The target was the bacterial addiction module toxin RelE.

Target sequence: MRPQAELDIDEAYRWYEMQRDGLGDAFLQSVSDALERIKENPDGYQLIDGQKRRVLLHGFPYSLFFTIVDETVAVLGCFHASRNPTVWKKRR

Starting nanobody, numbered sequentially along the chain: EVQLVESGGGVVQPGGSLRLSCAASGFTFSDYFMSWVRQAPGKGPEWVSWITGKFGGRFYADSVKGRFTISRDNSKNTLYLQMNSLRPEDTALYYCARDPLEILLGGPGYSSQGTLVTVSS

The predicted pose of the binder on its target:
């Protein structure tokens, strides 16, 4: 996972935890569940921009953006659904 | 170069406690998620817990929830795992890893060599 993607997740965690105790933990659970889905079938997610793919987080309006390079999944970012697409298109 | 060195393993009776430590060097510790992974004899690796770099987000496998606590001290570049209410099935080689989610996804990871924890009467 790219350091910027980890920071995206950590900042979202902080935001949700500030809204309500335990909501950040639920967000991290949703991230973990999404990563398991990617692991099970990384090629099953549609390309959305060149080599980039997206998976929705269940229960939260965020998506993980990732690419596959050789045998490795690289998570590029984690962004709110309302964010301008240029934000995640610049990642890599 | 990235180095992760763990300590604190040993033999403990069921119901006992141990605290593992992992000393990190060669990278900016607070920029990275950290994790604990265990591998029991004859089994594949099990991802026990991970912690975010800066804001204290923590995740636990169901098998250890309520018994294990992950923590970090970014000023000392050290990761910890407090293991309470230990059971014989917790017997495994425990190691720490940087970027736990990359290891889960089959990517290259940086991990320590491991410390043995044995829970036995």
């Amino acid at each position: 996972m790219r350091p910027q993607a980890e920071l995206d997740i950590d900042e979202a965690y902080r935001w949700y935890e500030m809204q309500r105790d335990g909501l950040g933990d639920a967000f991290l659970q949703s991230v973990s569940d999404a990563l398991e889905r990617i692991k099970e079938n990384p090629d099953g997610y549609q390309l959305i921009d060149g080599q980039k793919r997206r998976v929705l987080l269940h229960g939260f309006p965020y998506s993980l953006f990732f690419t596959i390079v050789d045998e490795t999944v690289a998570v590029l970012g984690c962004f709110h659904a309302s964010r301008n697409p240029t934000v995640w298109k610049k990642r890599r | 170069e990235v180095q992760l060195v763990e300590s604190g393993g040993g033999v403990v009776q069921p119901g006992g406690s141990l605290r593992l430590s992992c000393a990190a060097s060669g990278f900016t510790f607070s920029d990275y998620f950290m994790s604990w992974v265990r591998q029991a004899p004859g089994k594949g690796p099990e991802w026990v817990s991970w912690i975010t770099g800066k804001f204290g987000g923590r995740f636990y496998a169901d098998s250890v929830k309520g018994r294990f606590t992950i923590s970090r001290d970014n000023s000392k570049n050290t990761l910890y795992l407090q293991m309470n209410s230990l059971r014989p099935e917790d017997t495994a080689l425990y190691y720490c890893a940087r970027d736990p989610l990359e290891i889960l996804l089959g990517g290259p990871g940086y991990s320590s060599q491991g410390t043995l924890v044995t829970v036995s009467s």

All structures were predicted, and each mutation's effect was inferred from the modelled interface rather than measured.

The first mutant, F59D, replaced a binder ring that lay against target Q29 and S32. Predicted binding became far weaker, and the starting design remained the parent. The nanobody could not be placed reliably, perhaps because a short, charged side chain covered this helix poorly.

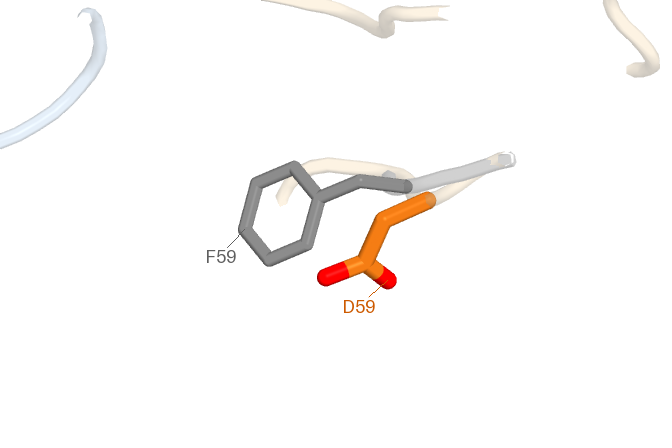
F59D, with the old side chain gray and the new orange; target residues, blue in close-ups, are too distant to appear. Here and below, any dashes link polar atoms that lie close in one sampled model; some don't hold up in repeat predictions, and the text doesn't count them.

K54G, G57M and L101G came together. Binder K54 had a backbone hydrogen bond to target D10, G57 grazed target Y13 and L28, and L101 met target M1 and L35. The mutant was predicted to bind much more weakly. Its position was uncertain; a looser backbone, crowding and lost hydrophobic contact were all possible causes.

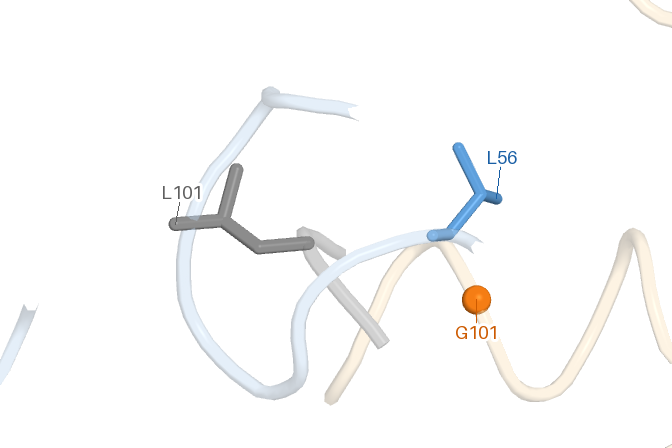
L101G near target L56, with the parent superimposed on the mutant.

Next, F33Y was paired with G57V. Binder F33 had rested against target E6, I9 and D10, with a backbone hydrogen bond to E6. Modelled affinity fell sharply, and no dependable pose emerged. Either the hydroxyl or the branched valine may have lacked room.

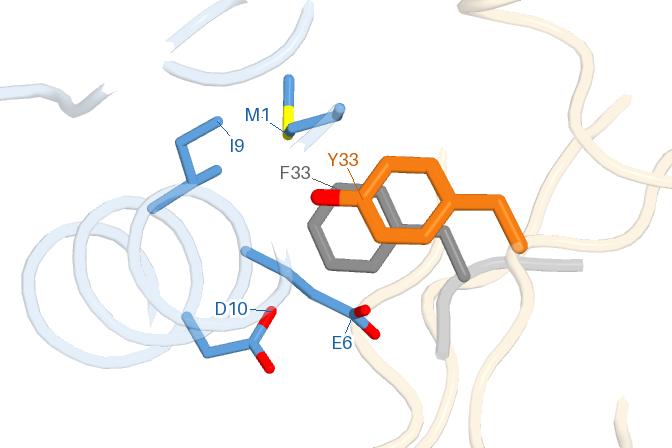
F33Y with target M1, E6, I9 and D10.

F59S put a small polar residue where the ring had covered target Q29 and S32. Weaker binding was predicted. The serine hydrogen-bonded to both residues and touched target L28, while other contacts shifted. These bonds apparently could not replace the aromatic surface.

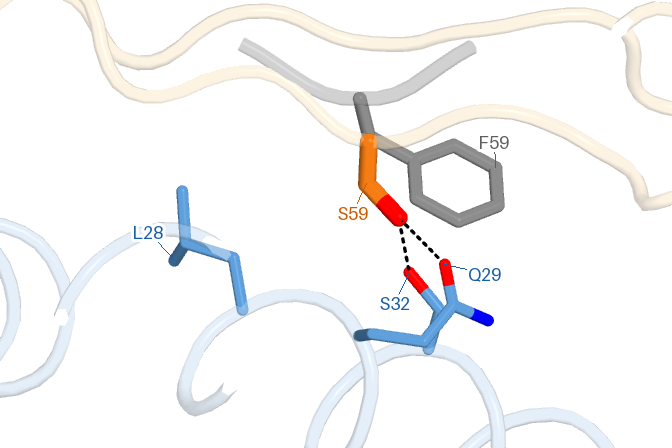
F59S beside target L28, Q29 and S32.

F33R and F55L changed two binder rings around target D10; F55 had also lain along target E11, Y13 and R14. The pair was predicted to bind far more weakly and had no credible placement. Lost aromatic packing or a buried charge could have been responsible.

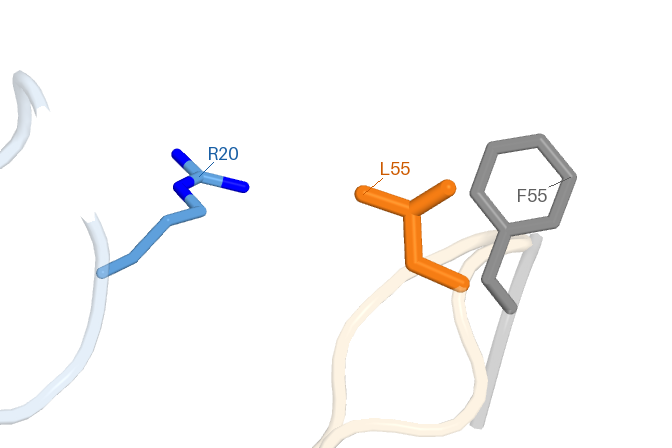
F55L near target R20, with the parent overlaid on the mutant.

The next mutant combined G53A, F55Y and R58K. Binder G53 and F55 had bonded to target D10 through their backbones, while R58 only brushed target D25 and L28. Much tighter binding was predicted, and this became the parent. The contacts were essentially unchanged and did not explain the gain, though alanine may have steadied the loop.

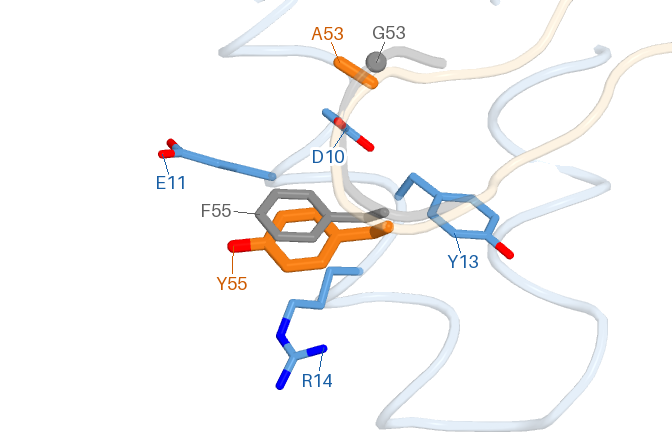
F55Y and G53A with target D10, E11, Y13 and R14.

K54L altered a residue that held target D10 through its backbone. Computed affinity dropped. That bond survived, and binder W47 gained contact with target L35 and E36 as binder L105 lost L35. The lysine's charge may have suited the acidic helix nearby.

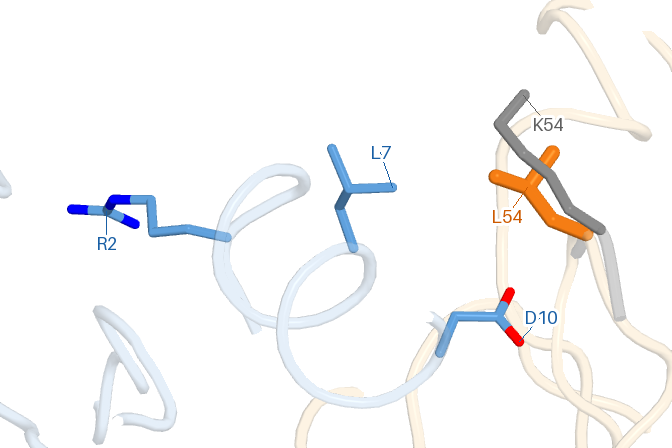
K54L among target R2, L7 and D10.

Y55R replaced the ring spanning target D10, E11, Y13 and R14. This mutant was expected to bind far more weakly, and its pose was unresolved. Despite the neighbouring acids, the site seemed to prefer a flat ring to a flexible cation, which target R14 might also repel.

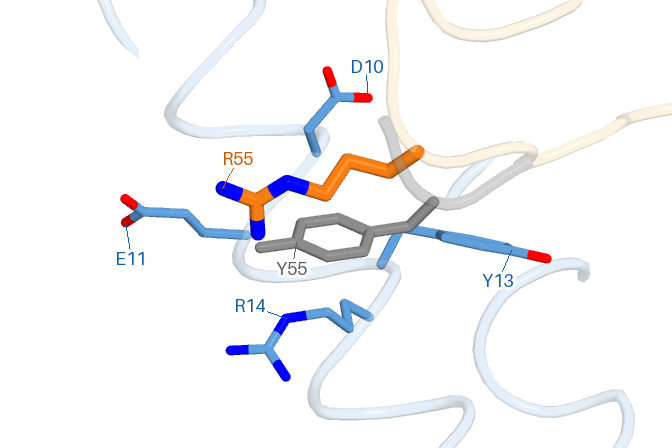
Y55R with target D10, E11, Y13 and R14.

A53G and Y55F restored two starting residues in the loop gripping target D10, leaving binder K58 in place. The prediction was for weaker binding, although the contacts held. At least one of A53 and Y55 therefore appeared to contribute to the earlier gain.

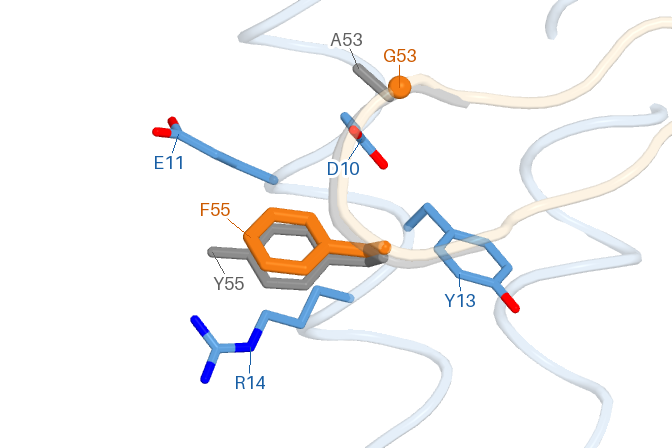
Y55F and A53G beside target D10, E11, Y13 and R14.

E102I changed a glutamate that had no consistent target contact in the parent. It was predicted to bind more tightly and was carried forward. The isoleucine just reached target T72 and V73, and binder Y55 gained hydrogen bonds to target E11 and R14. Removing a charge beside the target's strand may have mattered more than the light new contact.

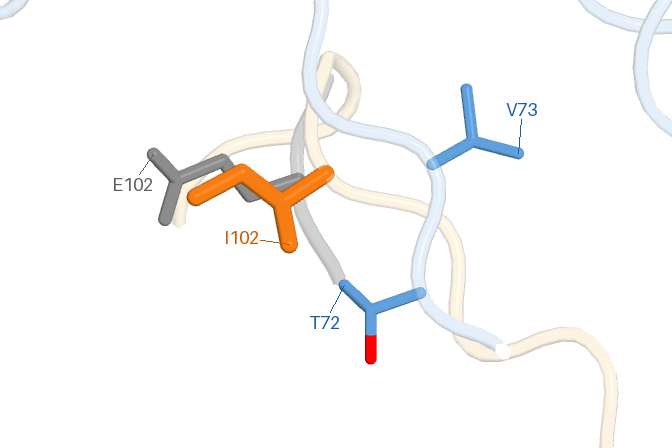
E102I next to target T72 and V73.

Y32R, F33Y and I103V followed. Binder Y32 had contacted target M1 and P3, and F33 target E6, I9 and D10. Binder I103 had nestled against target L35, K39 and V73, pairing backbones with V73. Predicted binding weakened greatly. R32 formed a salt bridge with target E6 and Y33 added hydrogen bonds, but V103 merely grazed target K39. The new polar contacts probably failed to offset lost packing and strand pairing, though no single mutation could be blamed.

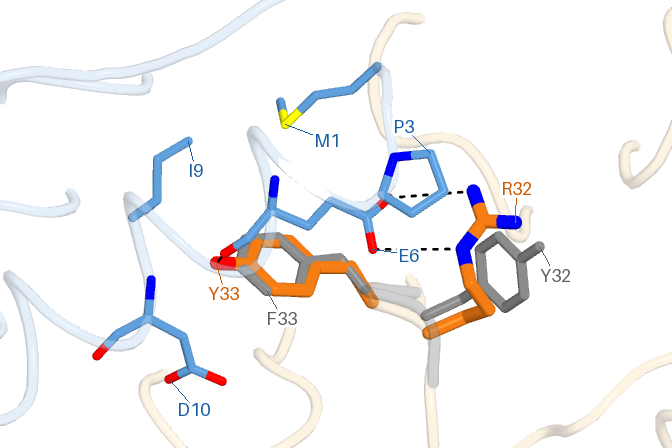
F33Y and Y32R with target M1, P3, E6, I9 and D10.

Y55F alone removed the hydroxyl from the tyrosine bonded to target E11 and R14. Predicted affinity was about the same, and the parent was retained. Phenylalanine kept the packing and the backbone bond to target D10, so the ring seemed to be what counted. This pointed indirectly to binder A53 in the earlier gain, although the background now differed.

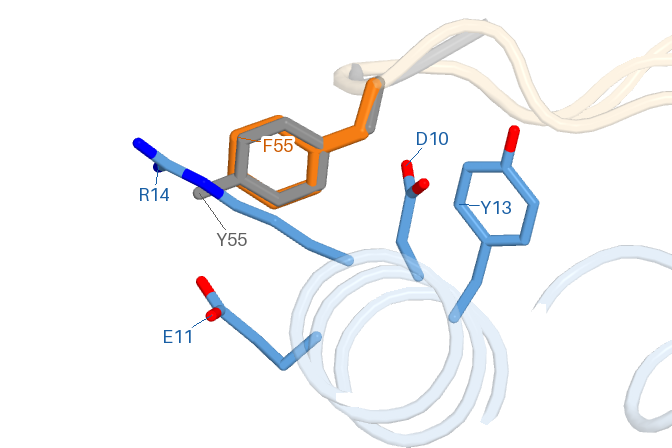
Y55F against target D10, E11, Y13 and R14.

T52H enlarged a residue that hydrogen-bonded to target D10 and touched target L28. Far weaker binding was computed, with no trustworthy pose. Histidine was probably too bulky for the space threonine filled.

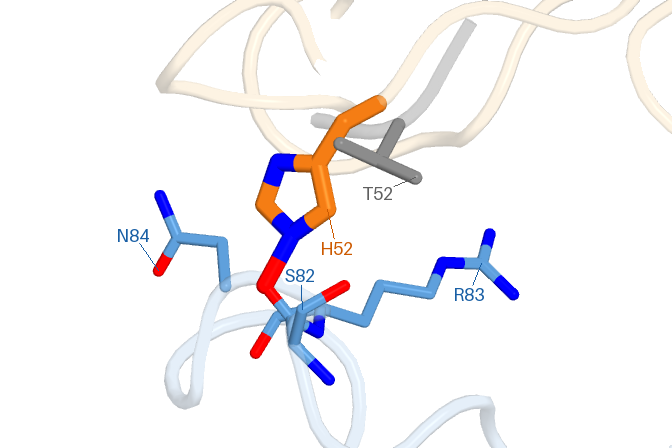
T52H near target S82, R83 and N84, with the parent superimposed on the mutant.

G57F, I103V and L104I were made together. Binder G57 had skimmed target Y13 and L28, I103 had paired with target V73, and L104 had leaned on target T72. Expected affinity fell steeply, and the binder's placement was unclear. Every mutant enlarging G57 or shortening I103 had fared badly, suggesting a close fit, but neither change was tested alone.

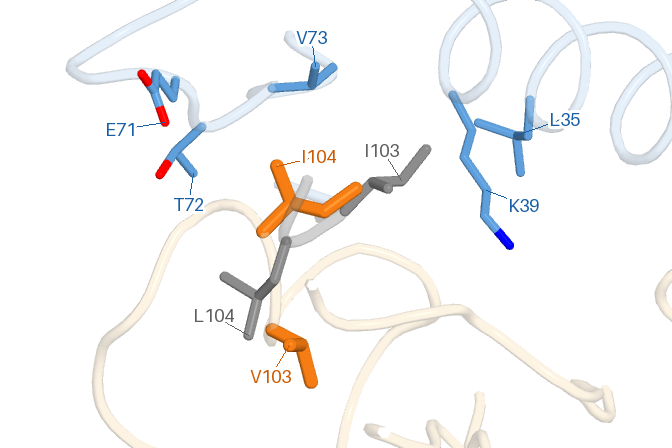
L104I and I103V with target L35, K39, E71, T72 and V73.

W50Y shrank the ring covering target L28, V31 and S32. The mutant was predicted to bind much more weakly. Tyrosine traded that packing for hydrogen bonds to target S32 and the L28 backbone. As with F59S, broad contact seemed worth more on this helix than added polar bonds.

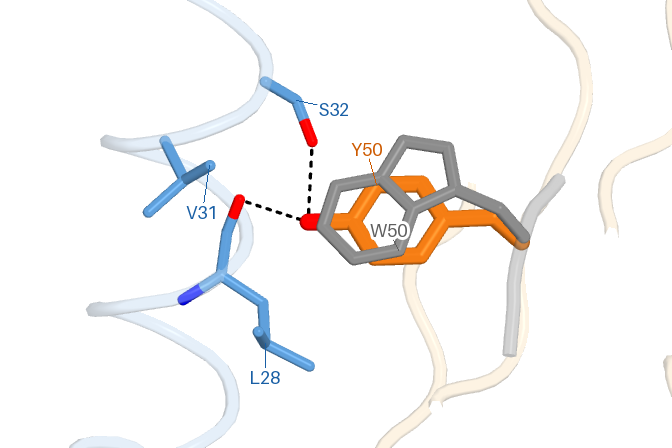
W50Y beside target L28, V31 and S32.

K54L was then combined with L104H, changing the lysine whose backbone held target D10 and the leucine against target T72. Tighter binding was predicted, and both mutations were kept. L54 retained its backbone bond and met target R2, while H104 hydrogen-bonded to target T72. Binder S30 also bonded to target R2, and binder W47 reached target L35 and E36. Since K54L alone had hurt an earlier parent, the benefit may have come from H104, or from L54 reaching R2 in this new context.

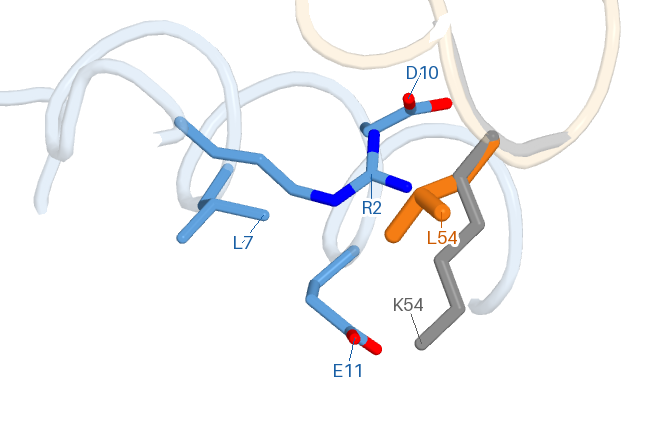
K54L with target R2, L7, D10 and E11.

That mutant was the best overall. It carried G53A, K54L, F55Y, R58K, E102I and L104H, and was predicted to bind far more tightly than the starting nanobody.

Final sequence: EVQLVESGGGVVQPGGSLRLSCAASGFTFSDYFMSWVRQAPGKGPEWVSWITALYGGKFYADSVKGRFTISRDNSKNTLYLQMNSLRPEDTALYYCARDPLIIHLGGPGYSSQGTLVTVSS

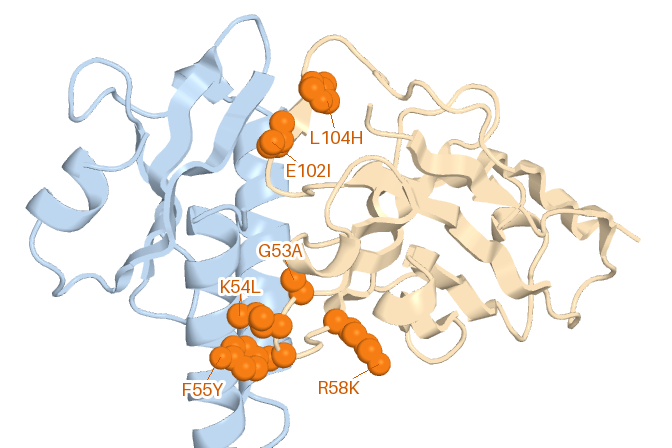
The final complex, with the target pale blue, the binder pale orange and side chains differing from the start as orange spheres.

The predictions favored a binder that covered RelE's helices with aromatic rings: tryptophan at 50, phenylalanine at 59, and phenylalanine or tyrosine at 55. F33 probably belonged to this group, though it was never changed alone. Target D10 was held by the small polar side chain of binder T52 and the backbone of residues 53 to 55, with alanine apparently preferred at 53 and glycine the safest choice at 57.

Along the target's strand, the favored design used hydrophobic L101, I103 and L105, which paired backbones with target V75, V73 and E71. Between them, isoleucine was preferred to glutamate at 102, and histidine at 104 did well together with leucine at 54. The predictions argued against aspartate at 59, arginine at 55, extra bulk at 52, and giving up broad packing to gain side-chain hydrogen bonds.